# Mutations in a minibinder against a hemerythrin HHE domain

A protein surface that mixes nonpolar and charged side chains poses a chemical problem: a binder must shield the former from water without leaving the latter buried and unpaired. The largely helical site studied here is such a surface, with methionine, leucine and aromatic residues set among lysines and glutamates. It belongs to a hemerythrin HHE cation binding domain-containing protein from Pricia antarctica.

Target sequence: MDIKVKHMLTADLATLHFDTMDWMKKVLFYTEEFRFFQDLTDHKKNNSIIQEQVHQDIDLKMNTTIDRLLRLTKDITAHEKYLSIVIKDENDAKHPNFREKHGQLARRIIKLDEHVLVSKKEVYQFLVTKHPKQRHGFPI

Starting binder, 66 residues: MSFFERGLDLFDEVELENLDEGEKEIFKILLEMRENFYRRFRENPEEILRKELGDDAEEFIKIKFQ

Computed backbone of the complex, before any changes:
Amino acid sequence: MDIKVKHMLTADLATLHFDTMDWMKKVLFYTEEFRFFQDLTDHKKNNSIIQEQVHQDIDLKMNTTIDRLLRLTKDITAHEKYLSIVIKDENDAKHPNFREKHGQLARRIIKLDEHVLVSKKEVYQFLVTKHPKQRHGFPI
Amino acid sequence: MSFFERGLDLFDEVELENLDEGEKEIFKILLEMRENFYRRFRENPEEILRKELGDDAEEFIKIKFQ
Repeated sequence: MDIKVKHMLTADLATLHFDTMDWMKKVLFYTEEFRFFQDLTDHKKNNSIIQEQVHQDIDLKMNTTIDRLLRLTKDITAHEKYLSIVIKDENDAKHPNFREKHGQLARRIIKLDEHVLVSKKEVYQFLVTKHPKQRHGFPI
Repeated sequence: MSFFERGLDLFDEVELENLDEGEKEIFKILLEMRENFYRRFRENPEEILRKELGDDAEEFIKIKFQ
């Protein structure tokens, strides 16, 4: 278990709320970033001869990443609503799993960071790779 | 320092001097977009949260005032 995850699981409820805000901030920035990456890759298509399959593969990667981000947005929101219910009830015994659910979400964020890093490297390599001009881009 | 501010680590692995002018312009725009988002979220997170989450944004906005 990561030391940061273990600390979050022992923290008071106010700290758990701030974690969900930090996670939402990160997810929303990644979403804006990957939609901008889609614009960048479309722009490169207009300026270079790129095999359609190569362009489709990078688009699929970015769309897959955006889908993960949208699912996390929903799950972070649902978790924040759950934490608010736990606070209002003032009886932790009625909600014994909220810390475990928080830890599960924290681990998903760590995995998201890893996935986003890999996806950024792939998009970056696509963007910096020189593509032949139109006359040079049709191998036989 | 948050992950948001350190998200530039990927771009530190790029030798910017090897990029052509179009590629350099793209990275300049990306860095400006990151800075603008970080500033907007720090100064007025409610705007971004309401735009993206609609009514659910209230669950996060109340955290700031507790």

All structures are computed, and every verdict rests on a prediction of the interface rather than a measured affinity. Each candidate is made by mutating the reference, meaning the best binder so far, and is compared with it.

## F60L

The F60L mutation compromises predicted affinity. In helix 4 of the binder, F60 reaches target T20, M21, M24, I76, T77 and E80, whereas leucine keeps only E80. Binder L49 and L53 also lose target M21 and M24, respectively. The smaller side chain probably leaves this partly nonpolar patch underfilled, and the starting binder remains the reference.

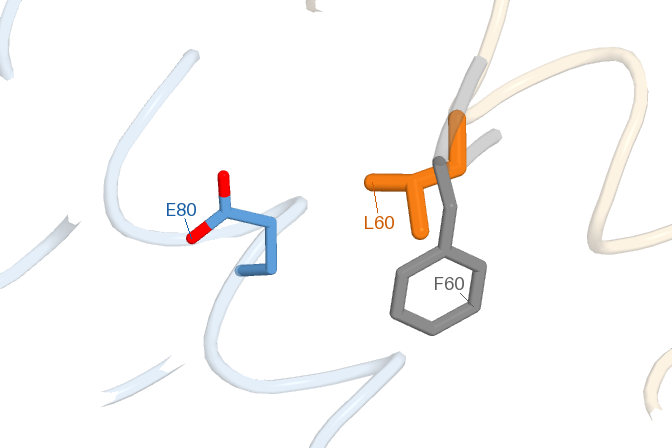
F60L near target E80, with the earlier binder laid onto the new pose; in close-ups the old side chain is gray, the new one orange and target residues blue. These views use one predicted model apiece and draw its polar contacts as dashes; the discussion ignores those that don't recur across predictions.

## M33F, D56S and F60E

Against this candidate, the reference holds the predicted advantage. In binder helix 2, F33 touches the same target residues as methionine. In helix 4, S56 gives up the aspartate's contact with target T77 and its salt bridge to K81, while E60 only grazes target E80. Replacing a ring with a carboxylate beside another acid is a plausible cost, though this candidate cannot separate the mutations.

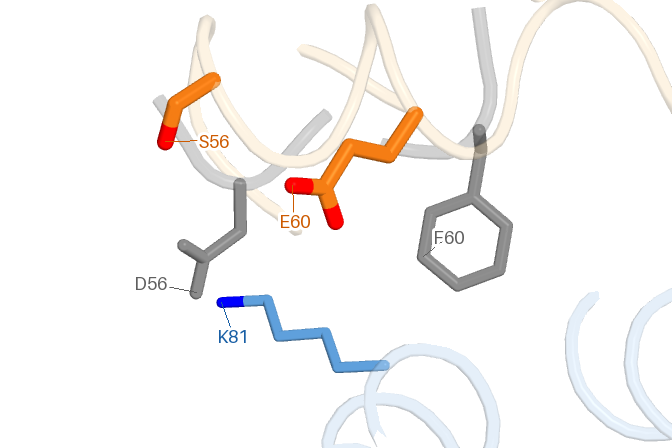
F60E and D56S with target K81, the earlier binder laid onto the new pose.

## E59Y

The predicted affinity conferred by E59Y exceeds that of the reference. Both side chains lie against target K81 from helix 4, and a ring offers the lysine's hydrocarbon stem a broader surface. The changed contacts lie elsewhere, however: binder I63 gains target I87, and binder F65 gains A14 and H17, while the salt bridge from binder D56 and the contact of binder F60 with target T20 disappear. The benefit may therefore come indirectly, through the binder's C-terminal loop. This candidate becomes the reference.

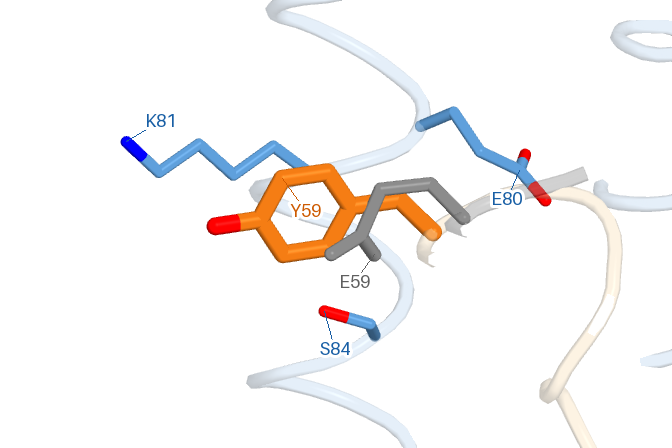
E59Y with target E80, K81 and S84.

## F60L alongside Y59

With F60L in the new reference, modelled binding deteriorates sharply. Leucine retains target T77 and E80 but loses M21, M24 and I76, and binder F41 and L49 also let go of target M21. As before, the ring appears necessary to span the nonpolar surface between target helices.

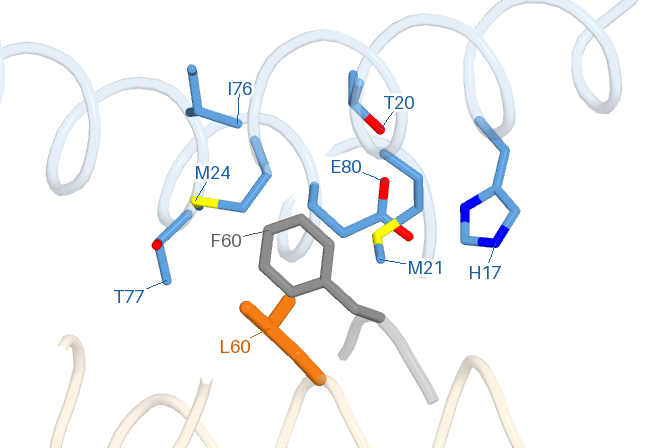
F60L with target H17, T20, M21, M24, I76, T77 and E80.

## I26V, L30M and F41V

Applied to the reference, these helix 2 mutations strongly disfavor predicted binding. V26 trades target L40 for Y124, L127 and V128. M30 keeps target F37 but loses F36, and V41 keeps target K25 but loses M21. Thinner coverage of nonpolar surface may explain the result, although no single mutation can be blamed.

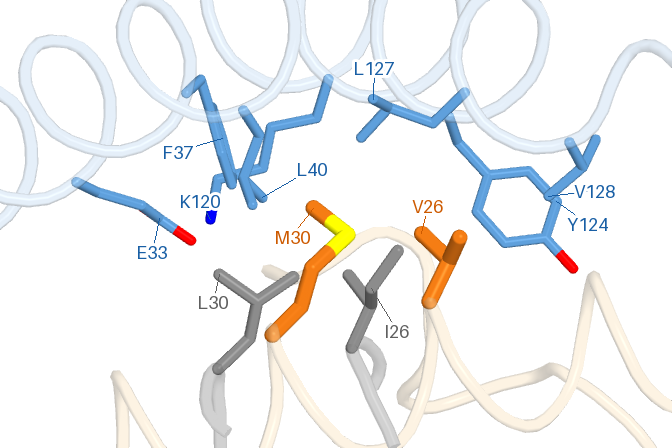
L30M and I26V with target E33, F37, L40, K120, Y124, L127 and V128.

## F41N

Relative to the reference, F41N makes the computed interaction weaker. The binder's phenylalanine rests against target M21 and K25. Asparagine stays beside K25 and adds a hydrogen bond to it, but no longer reaches M21. An exposed hydrogen bond, which competes with water, seems a poor exchange for covering the methionine.

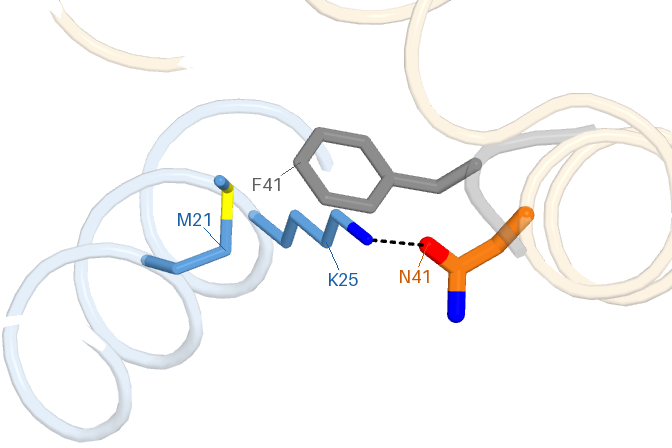
F41N with target M21 and K25.

## R34Y, Y59L and K64M

Together these mutations lower predicted affinity. In helix 2, Y34 keeps the arginine's contact with target F29 and adds a hydrogen bond to E33. L59 stays against target K81, and M64, in the C-terminal loop, meets target M21 where lysine only brushed I87. The binder also repositions, with L49 losing target M21 and I63 losing target I87, which may outweigh the local gains.

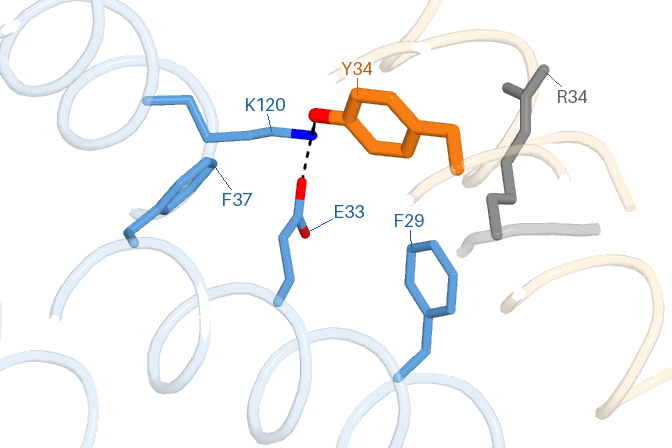
R34Y with target F29, E33, F37 and K120.

## R40Q

R40Q and the reference are roughly tied in predicted binding. The arginine in helix 2 forms a salt bridge with target E32, whereas glutamine finds no lasting partner. Binder F65 picks up target T10. The bridge appears dispensable, perhaps because water solvates both charges well. The reference is retained.

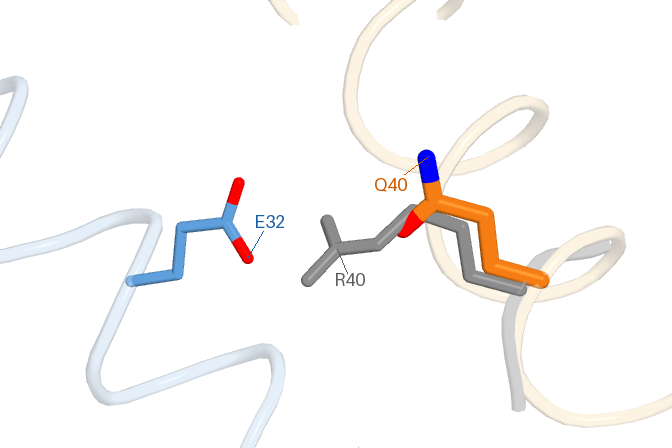
R40Q with target E32.

## F3Y, F41L and I63R

The affinity expected of this candidate trails that of the reference. In helix 1, Y3 preserves the contact with target K26. L41 keeps target K25 but, like valine and asparagine, misses M21. In the C-terminal loop, R63 abandons the isoleucine's contacts with target H17, S84 and I87. Either loss could account for the decline.

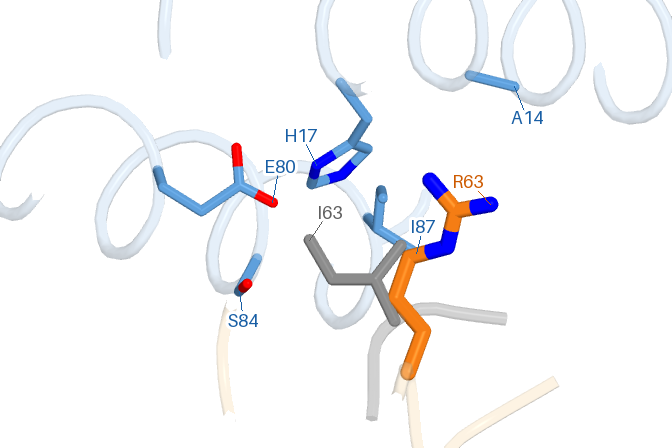
I63R with target A14, H17, E80, S84 and I87.

## R34H and D56E

With this pair, modelled binding declines. H34 still meets target F29, E56 still meets target T77, and binder E23 gains target Y124. These contacts do not explain the outcome.

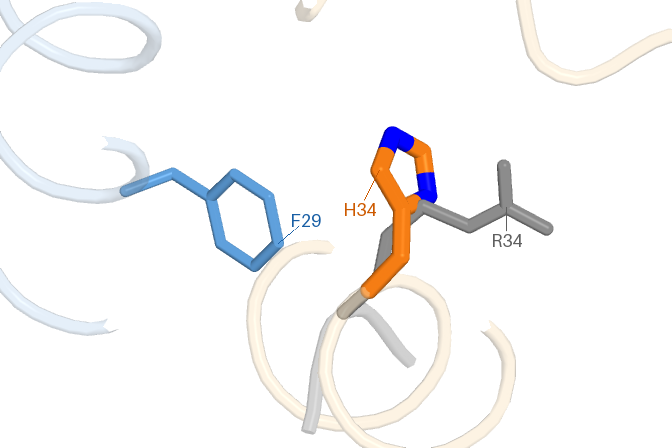
R34H with target F29.

## F3T

Applied to the reference, F3T is approximately neutral for predicted binding. Threonine gives up the ring's contact with target K26, and nothing replaces it. This contact near the binder's N terminus seems to contribute little, so not every aromatic residue at the interface is equally valuable. The reference stays unchanged.

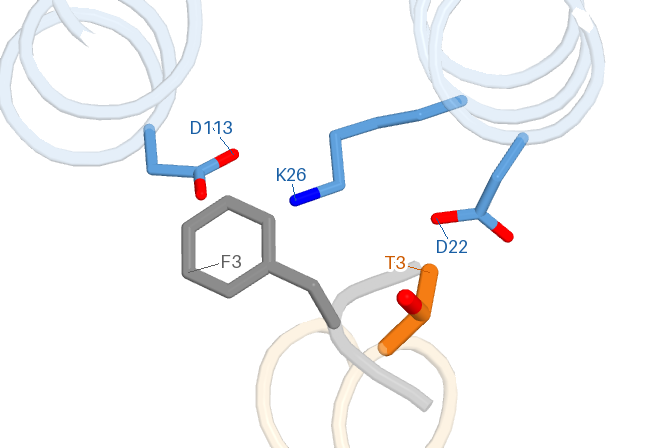
F3T with target D22, K26 and D113.

## L19Y, Y38V and R40E

Relative to the reference, these helix 2 mutations weaken the computed interaction. Y19 settles against target Y124, which leucine only skimmed, while V38 loses a marginal contact with target K25. E40 forfeits the salt bridge to target E32. Since R40Q tolerates that loss, the cost more likely comes from adding a negative charge near E32 or from the other mutations.

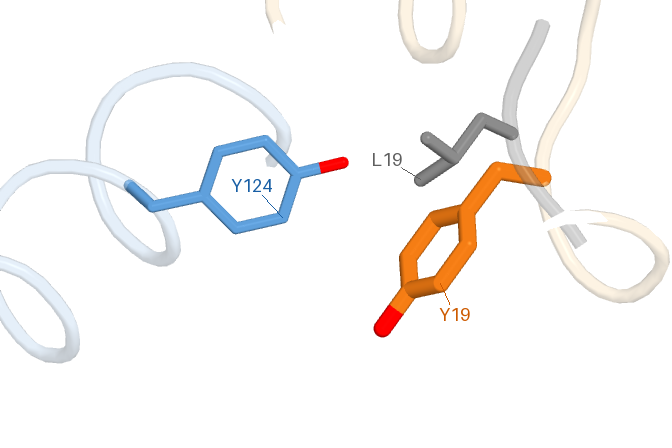
L19Y with target Y124.

## F41L, D56E and F60E

This combination severely compromises predicted affinity. The candidate has no reliably modelled placement on the target, so its contacts cannot be read. It removes both binder rings that cover target M21, F41 and F60, which is consistent with the earlier losses at each position.

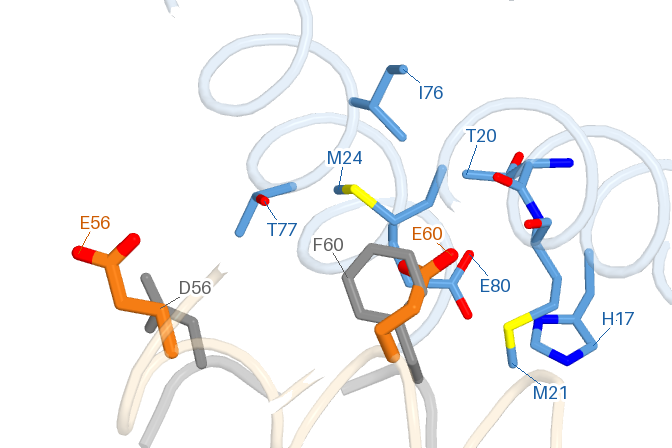
F60E and D56E, laid onto the earlier design's pose, with target H17, T20, M21, M24, I76, T77 and E80.

## L8Y and L49W

Here the reference has a large predicted advantage. In helix 1, Y8 meets target L117, replacing a faint contact with K120. In helix 3, W49 extends beyond target M21 to M24 and K25. However, binder F41 loses target M21, and binder E52 comes close to the like-charged target E32. The bulky indole may crowd a patch that is already filled, though its effect is not isolated.

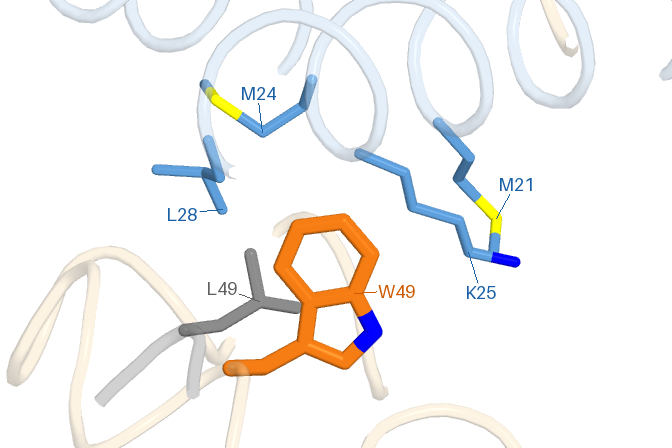
L49W with target M21, M24, K25 and L28.

## I26F and E52Y

The predicted affinity conferred by this pair far exceeds that of the reference. In helix 2, F26 leaves target L40 for the aromatic target residues F37 and Y124. In helix 3, Y52 keeps target L28 and adds packing and a hydrogen bond with E32, putting a donor where an acid stood. The binder resettles, bringing its F4 against target D39, L40 and H43, while its I29 loses target F36. Either mutation, or the new placement, could supply the gain. Both are carried into the new reference.

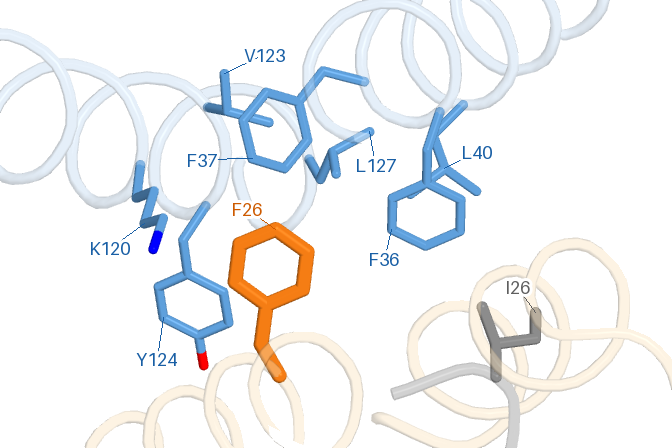
I26F with target F36, F37, L40, K120, V123, Y124 and L127, the earlier binder laid onto the new pose.

## E15T, R40K and Y59E

With these mutations, modelled binding improves. Binder loop position 15 has no persistent target contact before or after, and K40 drops the salt bridge to target E32. The restored E59 lies against target T77 as well as K81. Binder V14 gains target V128, and binder I63 gains target E80. The source of the benefit is unclear, but tyrosine at 59 is evidently not required in this background. This candidate becomes the reference.

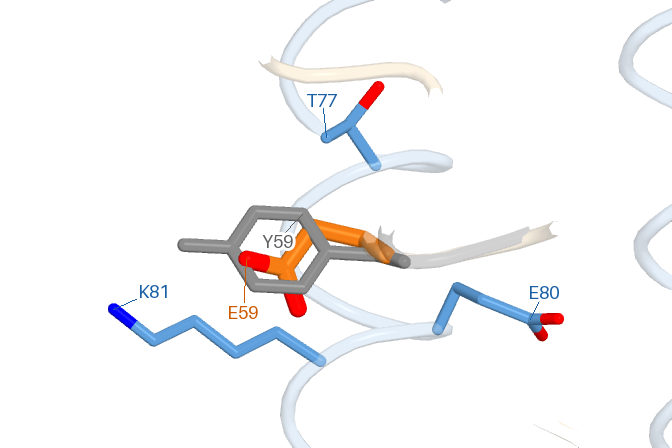
Y59E with target T77, E80 and K81.

## L8D, E23Q and L53Y

Applied to the reference, this set strongly disfavors predicted binding. D8 loses the leucine's contact with target H43, and Q23 stays against target Y124 but loses a backbone hydrogen bond. In helix 3, Y53 keeps target M24 and adds hydrogen bonds to target T77 and the backbone of T73. The binder moves, and its F4 leaves target D39, L40 and H43. The new polar contacts apparently fail to offset the loss of helix 1 packing.

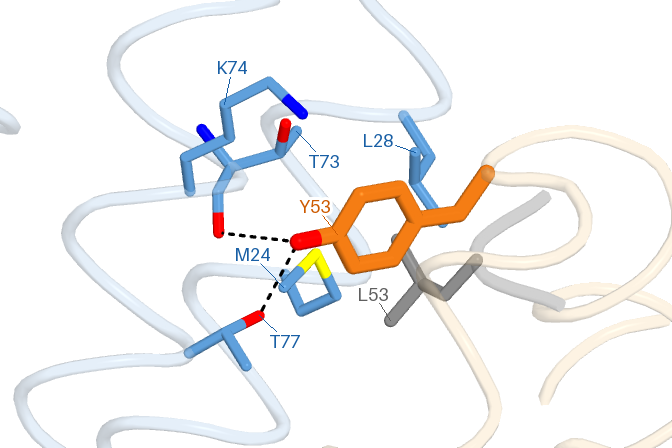
L53Y with target M24, L28, T73, K74 and T77.

## The resulting binder

The best design is the reference established by E15T, R40K and Y59E. It differs from the start by E15T, I26F, R40K and E52Y, since position 59 has returned to glutamate. Its interface is confidently modelled, and its predicted binding is far better than that of the starting binder.

Final sequence: MSFFERGLDLFDEVTLENLDEGEKEFFKILLEMRENFYRKFRENPEEILRKYLGDDAEEFIKIKFQ

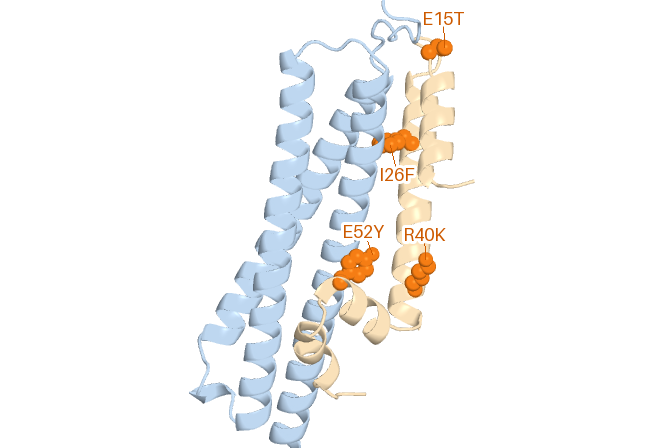
The whole final complex, with the target pale blue, the binder pale orange and side chains that differ from the start shown as orange spheres.

## What the predictions favor at this site

The clearest preference is for phenylalanine at binder positions 60 and 41. F60 spans target M21, M24, I76, T77 and E80, and F41 covers target M21 and K25. Single mutations support both, and every candidate with a smaller or polar replacement fares worse. Binder L49 and L53 complete this patch, and the candidates that enlarge them lose ground, although other mutations accompany those changes.

The predictions also favor, as a pair, binder F26 against target F37 and Y124, and binder Y52 against target L28 and E32. Further nonpolar contacts extend the interface: binder F4 and L8 near target H43, binder L30 on target F36 and F37, and binder I63 and F65 near target H17 and I87. Their individual contributions remain untested.

Binder position 40 does not need its salt bridge, position 3 tolerates threonine in the background tested, and position 59 can hold tyrosine or glutamate depending on context. The changes to avoid are those that uncover target M21, put charges in place of nonpolar side chains at binder positions 8, 60 or 63, or gain a hydrogen bond at the expense of nonpolar packing.